Designing a minibinder for ribosomal protein bS16

The target is the small ribosomal subunit protein bS16 from Chlamydiota.

Target sequence: MALKIRLRQHGRTNRSFFRLVVTDARSPRDGKYVEALGWYNPVEAEDDKKLFFKADRIQHWLNLGAELTESAASLIKKTSPEIIRAQTEKKLNSLAKAATKRKKKD

Starting binder: SMNERIERRIRRVIRRMKRILAENTPEAEEELIAKTFEVIDLFDEADKDYQPRLYPLVQESFAIFFELREIRAQ

Backbone model:
Amino acid sequence: MALKIRLRQHGRTNRSFFRLVVTDARSPRDGKYVEALGWYNPVEAEDDKKLFFKADRIQHWLNLGAELTESAASLIKKTSPEIIRAQTEKKLNSLAKAATKRKKKD
Amino acid sequence: SMNERIERRIRRVIRRMKRILAENTPEAEEELIAKTFEVIDLFDEADKDYQPRLYPLVQESFAIFFELREIRAQ
């Protein structure tokens, strides 16, 4: 099962809100989701009232190998930048390990 | 109609959310989070042409959750 953390839009363009959800990558965009992780309300004027995300649940699914969409990562960075920083460091460490294991001829 | 039944159920959930806010038990935040997802699910069940009528109710549910957070931050 390929899991993704993504935003699911509700409502209409310009009067919309979003749910942050964990889904199977094969599921339709508006299909069933595994877990709701929060919401994003872009029409709210106050920045500290635009978002609610369950950071512990986001981290749980990331530990199980869920992939973040770019839009979800951008929003999570606003509320829980440590989660995004850790994901970036994990990716960089994996790339550094692979590079060290194989030497280039140059 | 089905849409009107959905609207009545959303309003019932919102009344329950207002009670949860007023009681302000240790469980209130978790309960309000669950209720906002319930409101969103009900919103999705309504016809697209009816959803604009329900949108202000969804916004009200978010506001109730953040009101709890403001009270607790004081």
């Amino acid at each position: 099962m390929a899991l993704k953390i993504r935003l699911r839009q509700h409502g209409r363009t310009n009067r919309s809100f979003f749910r942050l959800v964990v889904t199977d990558a094969r599921s339709p965009r508006d299909g069933k989701y595994v877990e709701a992780l929060g919401w994003y309300n872009p029409v709210e004027a106050e920045d500290d009232k635009k978002l609610f995300f369950k950071a512990d649940r986001i981290q749980h699914w990331l530990n199980l190998g869920a992939e973040l969409t770019e839009s979800a990562a951008s929003l999570i960075k606003k509320t829980s930048p440590e989660i995004i920083r850790a994901q970036t460091e994990k990716k960089l460490n994996s790339l550094a390990k692979a590079a060290t294991k194989r030497k280039k001829k140059d | 109609s089905m849409n009107e039944r959905i609207e009545r159920r959303i309003r019932r959930v919102i009344r329950r959310m207002k009670r949860i806010l007023a009681e302000n038990t240790p469980e209130a935040e978790e309960e309000l989070i669950a209720k906002t997802f319930e409101v969103i699910d009900l919103f999705d069940e309504a016809d697209k042409d009816y959803q604009p009528r329900l949108y202000p109710l969804v916004q009200e549910s978010f506001a109730i959750f953040f009101e709890l957070r403001e009270i607790r931050a004081q």

All structures and binding changes here are computed predictions, not laboratory measurements.

What happens when the starting binder, our first reference, takes the swaps R5A and F37E? Predicted affinity decreases sharply. R5, on helix 1, has no steady partner, while F37, on helix 2, rests against target R19, A36, G38, W39 and K54. The mutant cannot be placed confidently, and the lost ring is the likelier cause.

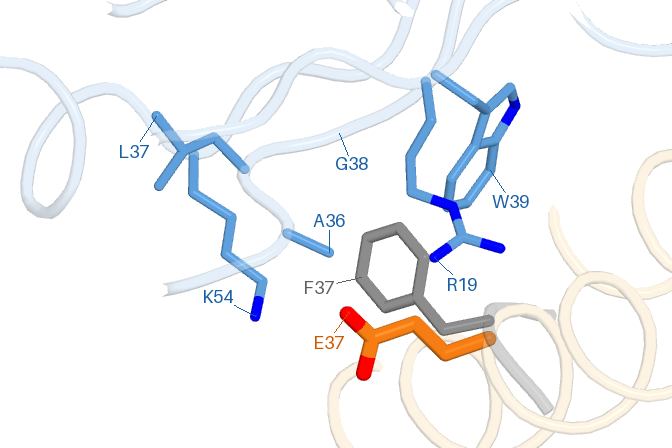
F37E overlaid on the earlier pose, with the old side chain gray, the new one orange, and target residues including R19, W39 and K54 blue. Throughout, dashed lines are the polar contacts of just the one model drawn; some don't hold up in repeat predictions, and the text doesn't count them.

What does F37E do alone? It also scores far below the reference, again without a reliable pose, so the drop does not require R5A. In this background, a charged glutamate apparently cannot replace the ring's broad packing.

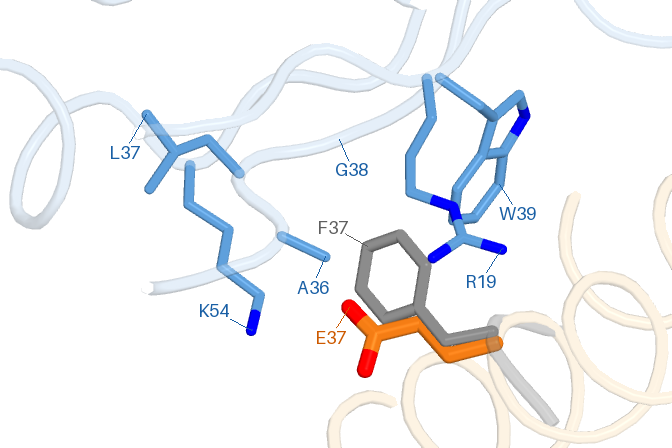
F37E overlaid on the earlier pose, near target R19, A36, W39 and K54.

How does Y55S, on helix 3, fare? It underperforms in silico. The tyrosine lies along target R15, S16 and F17, whereas serine, probably too short, keeps no steady contact. Elsewhere, binder D49 gains a salt bridge to target R12, and binder E70 stops packing against target K49.

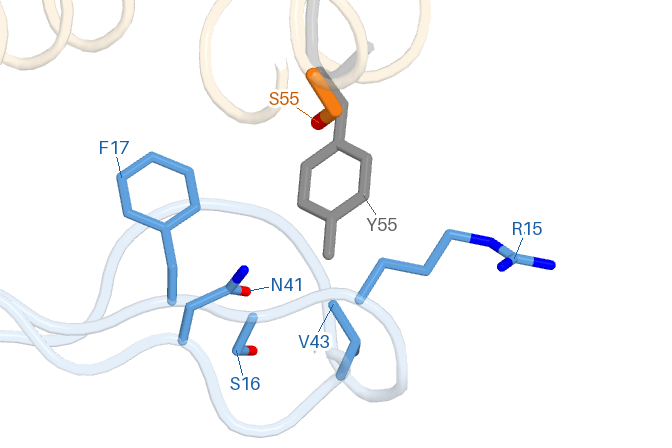
Y55S beside target R15, S16 and F17.

What about D44H with F62V? The calculation strongly disfavors the pair. In the reference, D44 hydrogen-bonds to target H10 and forms a salt bridge with target R19, while F62 touches target F17, W39 and N41. The mutant has no dependable pose, and losing either the charge or the ring could be responsible.

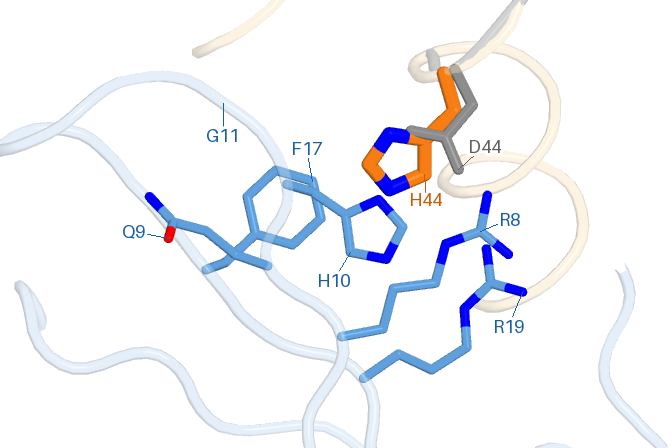
D44H overlaid on the earlier pose, near target H10, F17 and R19.

Where do F37K and I40T leave the design? Far below the reference in score. Both make helix 2 more polar where F37 packs broadly and I40 meets target H10, F17 and R19. Lysine might also be repelled by target R19 and K54, though there is no confident structure to check.

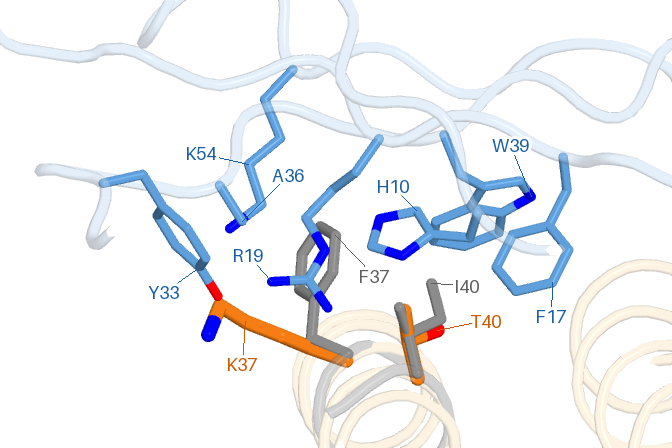
F37K and I40T overlaid on the earlier pose, near target H10, F17, R19 and K54.

What follows from D44N and F66V? Predicted affinity decreases. N44 keeps the hydrogen bond to target H10 but, being neutral, loses the salt bridge to target R19. V66 still touches target K49, while binder F37 loses contact with target W39. The missing charge and the smaller side chain may both contribute.

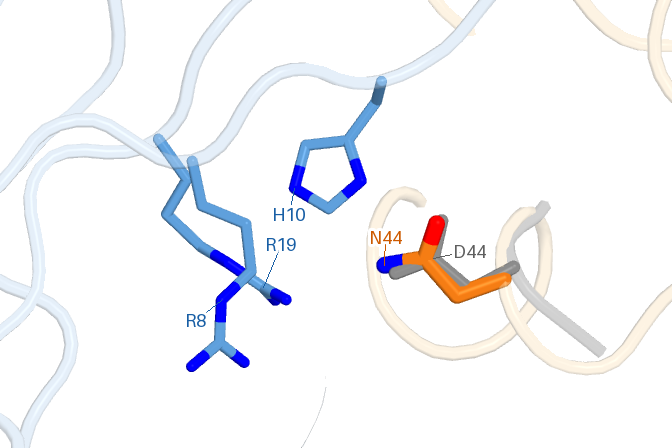
D44N with target R8, H10 and R19.

And F66Y by itself? This mutant scores above the reference and replaces it. The ring still leans on target K49, and the tyrosine adds hydrogen bonds to target W39 and the backbone of target L51. The gain plausibly comes from a hydroxyl that finds polar partners without sacrificing packing.

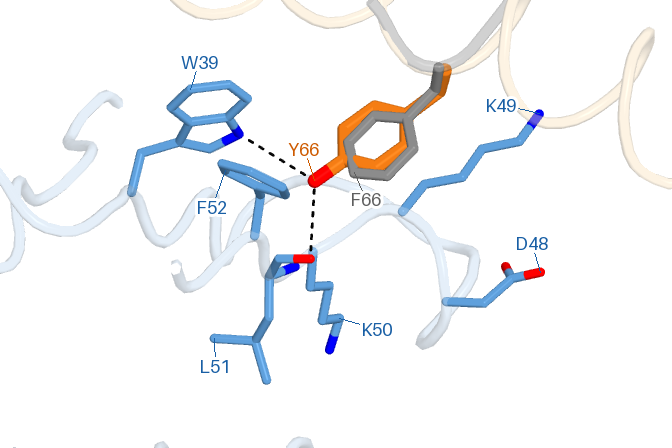
F66Y among target W39, K49 and L51.

With Y66 carried forward, how do F43Y and F65V perform? They underperform badly in silico. F43 normally sits against target H10, G11 and F17, and F65 against target W39 and F52. The added hydroxyl may fit poorly, or valine may leave a gap, but the mutant's placement is too uncertain to tell.

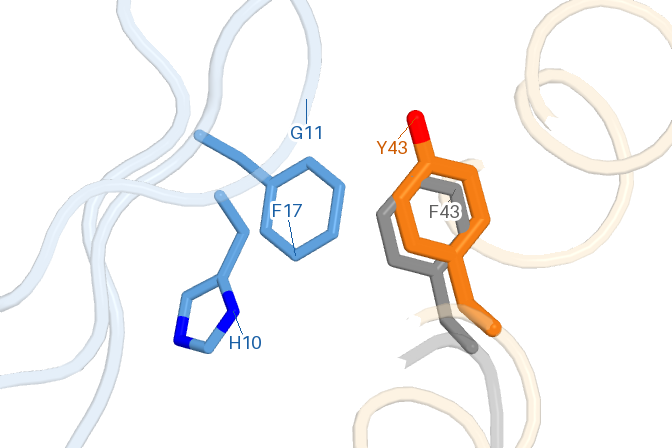
F43Y next to target H10, G11 and F17.

What comes of pairing D41E with E70W? Predicted affinity falls steeply, and no trustworthy pose emerges. In the reference, D41 forms a salt bridge with target R19 and a hydrogen bond with target Y33. E70 pairs with target K49, though it lies near the like-charged target E46. Lengthening one acid and replacing the other with a bulky ring may upset both bridges.

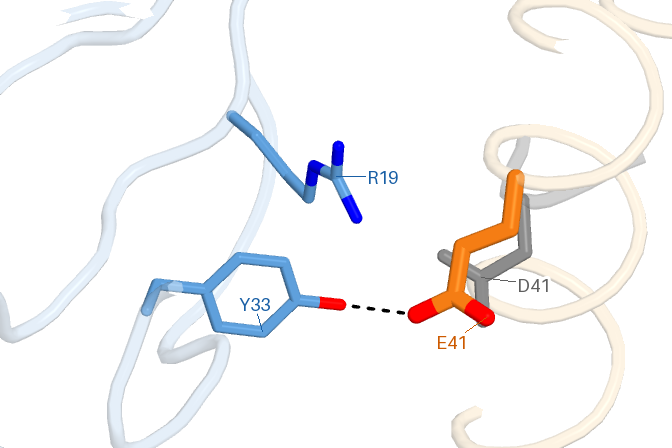
D41E with target R19 and Y33.

How does the calculation treat F43I? It strongly disfavors it. Isoleucine holds none of the ring's contacts with target H10, G11 and F17. Binder Y55 trades packing at target R15 for contact with target G11, and binder D44 stops packing against target H10. Hydrophobicity alone seems insufficient here, where phenylalanine's shape and reach probably matter.

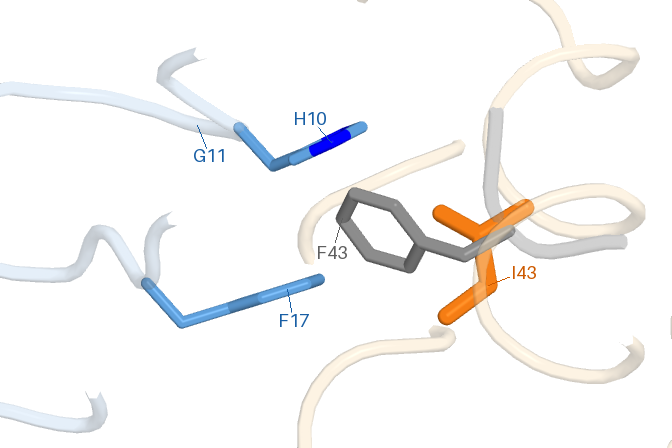
F43I beside target H10, G11 and F17.

What if Y55R and F65Y come together? The mutant scores far below the reference and has no convincing pose. One swap removes the ring lying along target R15, S16 and F17, and puts a positive charge near that arginine. The other adds a hydroxyl near target W39 and F52. Their effects cannot be separated.

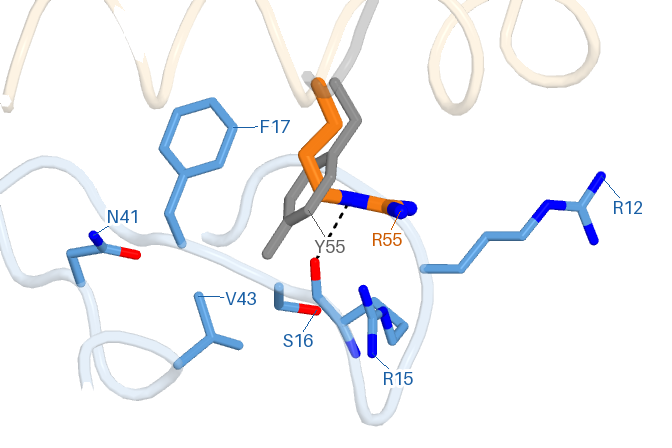
Y55R near target R12, R15, S16 and F17.

How about F37E together with K48E? Predicted affinity increases, and both swaps enter the reference. E37 gives up the ring's packing for a salt bridge to target K54 and a backbone hydrogen bond with target R19. In a binder loop, E48 pairs with target R12, where lysine had no steady partner. Binder Y55 also gains a hydrogen bond to the backbone of target S16, while binder I40 and D44 lose packing against target H10.

Since F37E alone is strongly disfavored in the starting binder, context evidently matters. E48, the inherited Y66 or both may steady the complex enough for E37 to use its charge.

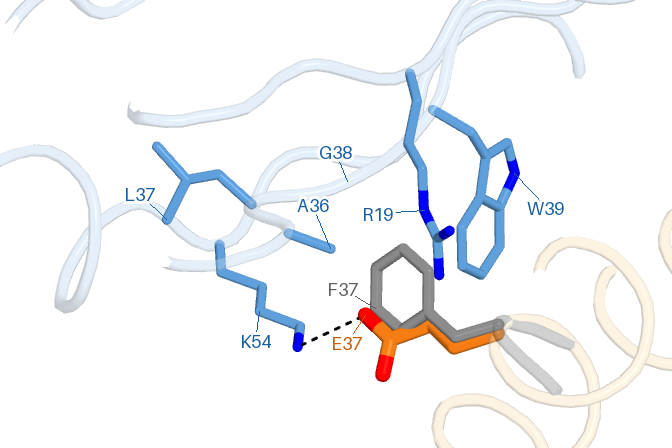
F37E among target R19, A36, W39 and K54.

What is the effect of I33K with F43E? The pair underperforms by a wide margin in silico. K33 keeps the isoleucine's contact with target F52 but loses target W39. E43 still touches target F17 and hydrogen-bonds to target H10, but loses target G11. Binder D44 gives up its own hydrogen bond to that histidine and gains a salt bridge to target R8. The new polar contacts seem a poor exchange for nonpolar packing.

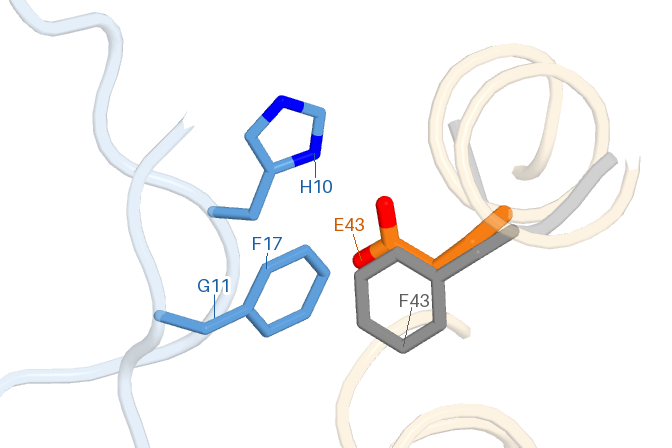
F43E with target H10, G11 and F17.

What happens with P52D and Y66F? This mutant outperforms the reference in silico and takes its place. P52 only grazes target R15, whereas D52 makes a backbone hydrogen bond with it and a salt bridge to target R12. F66 loses the tyrosine's hydrogen bonds but rests against target K49 and L51. Because tyrosine is favored in the earlier comparison, the aspartate is the likelier source of the gain, although no mutant isolates it.

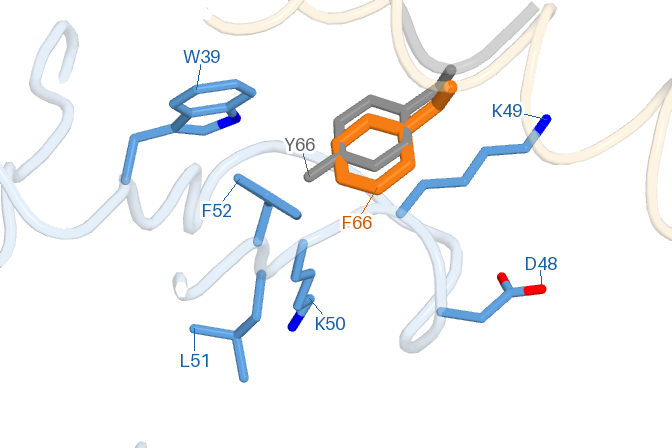
Y66F near target W39, K49 and L51.

Building on D52 and F66, how do T36Y and V58Y fare? Predicted affinity decreases greatly. Y36 stays on target W39, and Y58 keeps target F17 while adding packing and a hydrogen bond at target N41. However, binder Q59 loses its bond to that asparagine, and binder Y55 lets go of target S16. Despite extra packing from helix 2, the larger rings may be displacing useful neighbors.

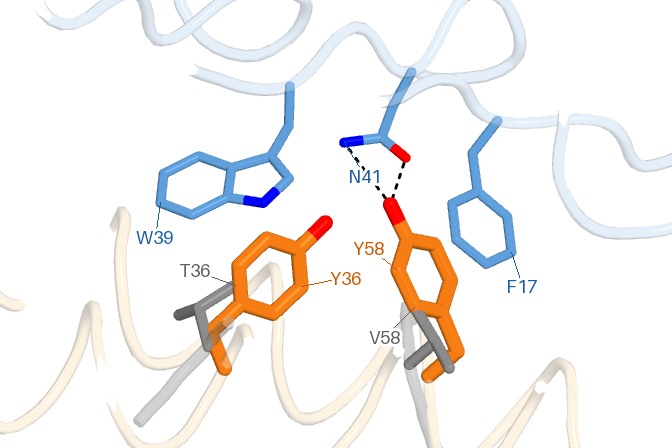
T36Y and V58Y with target F17, W39 and N41.

What does F62I do? It scores below the reference. Phenylalanine spans target F17, W39 and N41, but isoleucine reaches only the tryptophan, and binder F66 slips off target L51. A new salt bridge from binder D49 to target R12 apparently cannot offset the reduced coverage.

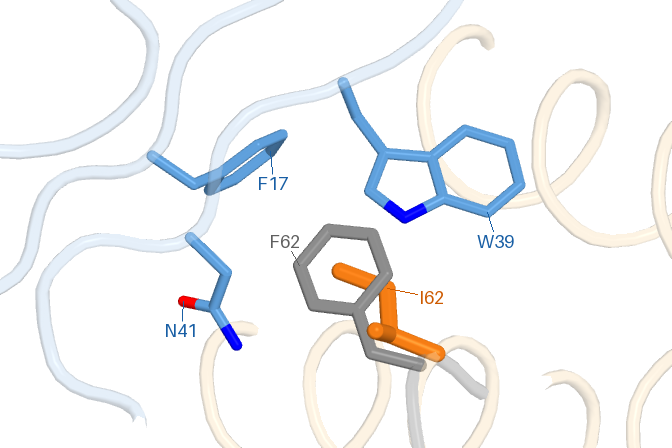
F62I beside target F17, W39 and N41.

And T36V with Y55W? Predicted affinity is essentially unchanged, so the reference stays. V36 touches target W39 as the similarly sized threonine does. W55 keeps target R15 and F17, exchanges target S16 for V43, and hydrogen-bonds to the backbone of target R15. Binder F66 loses target L51. Together, these conservative swaps appear tolerated.

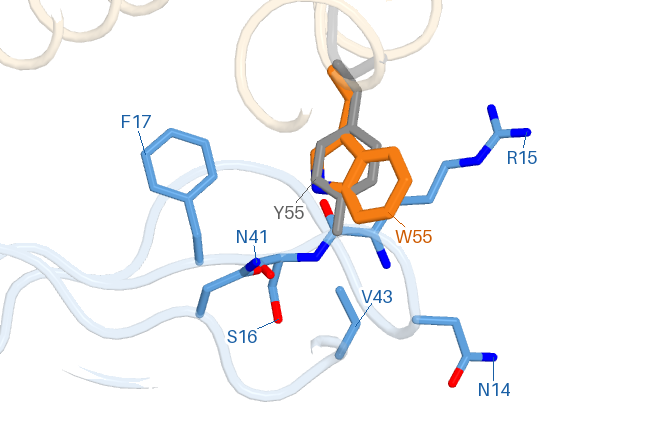
Y55W among target R15, S16, F17 and V43.

The best design overall carries F37E, K48E and P52D, with position 66 back at phenylalanine, and its predicted affinity is far above that of the starting binder.

Final binder: SMNERIERRIRRVIRRMKRILAENTPEAEEELIAKTEEVIDLFDEADEDYQDRLYPLVQESFAIFFELREIRAQ

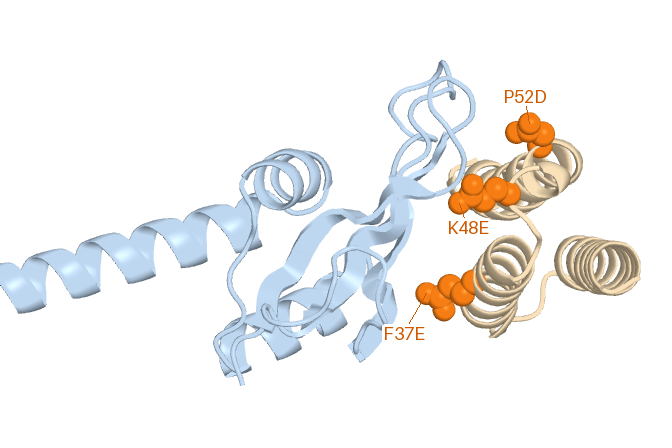
The final complex, with the target pale blue, the binder pale orange, and the side chains changed from the start as orange spheres.

The predictions favor a binder whose helices 2 and 3 cover target F17, W39 and F52 with largely nonpolar side chains. Binder I33, T36, I40, F43, V58, F62 and F65 supply this surface, with the clearest evidence for phenylalanine at 43 and 62. Binder position 55 suits a large aromatic residue, and position 66 accepts phenylalanine or tyrosine, with tyrosine ahead in the only direct comparison.

Around that core, the calculation favors acids facing the target's basic residues. In the final model, binder E37, D41, D52 and E70 pair with target K54, R19, R12 and K49, respectively, while binder D44 and Q59 hydrogen-bond to target H10 and N41. E37 is favored only in designs that also carry E48. The predictions argue against shrinking the core rings, putting charges at binder positions 33 and 43 together, or crowding both 36 and 58 with tyrosines.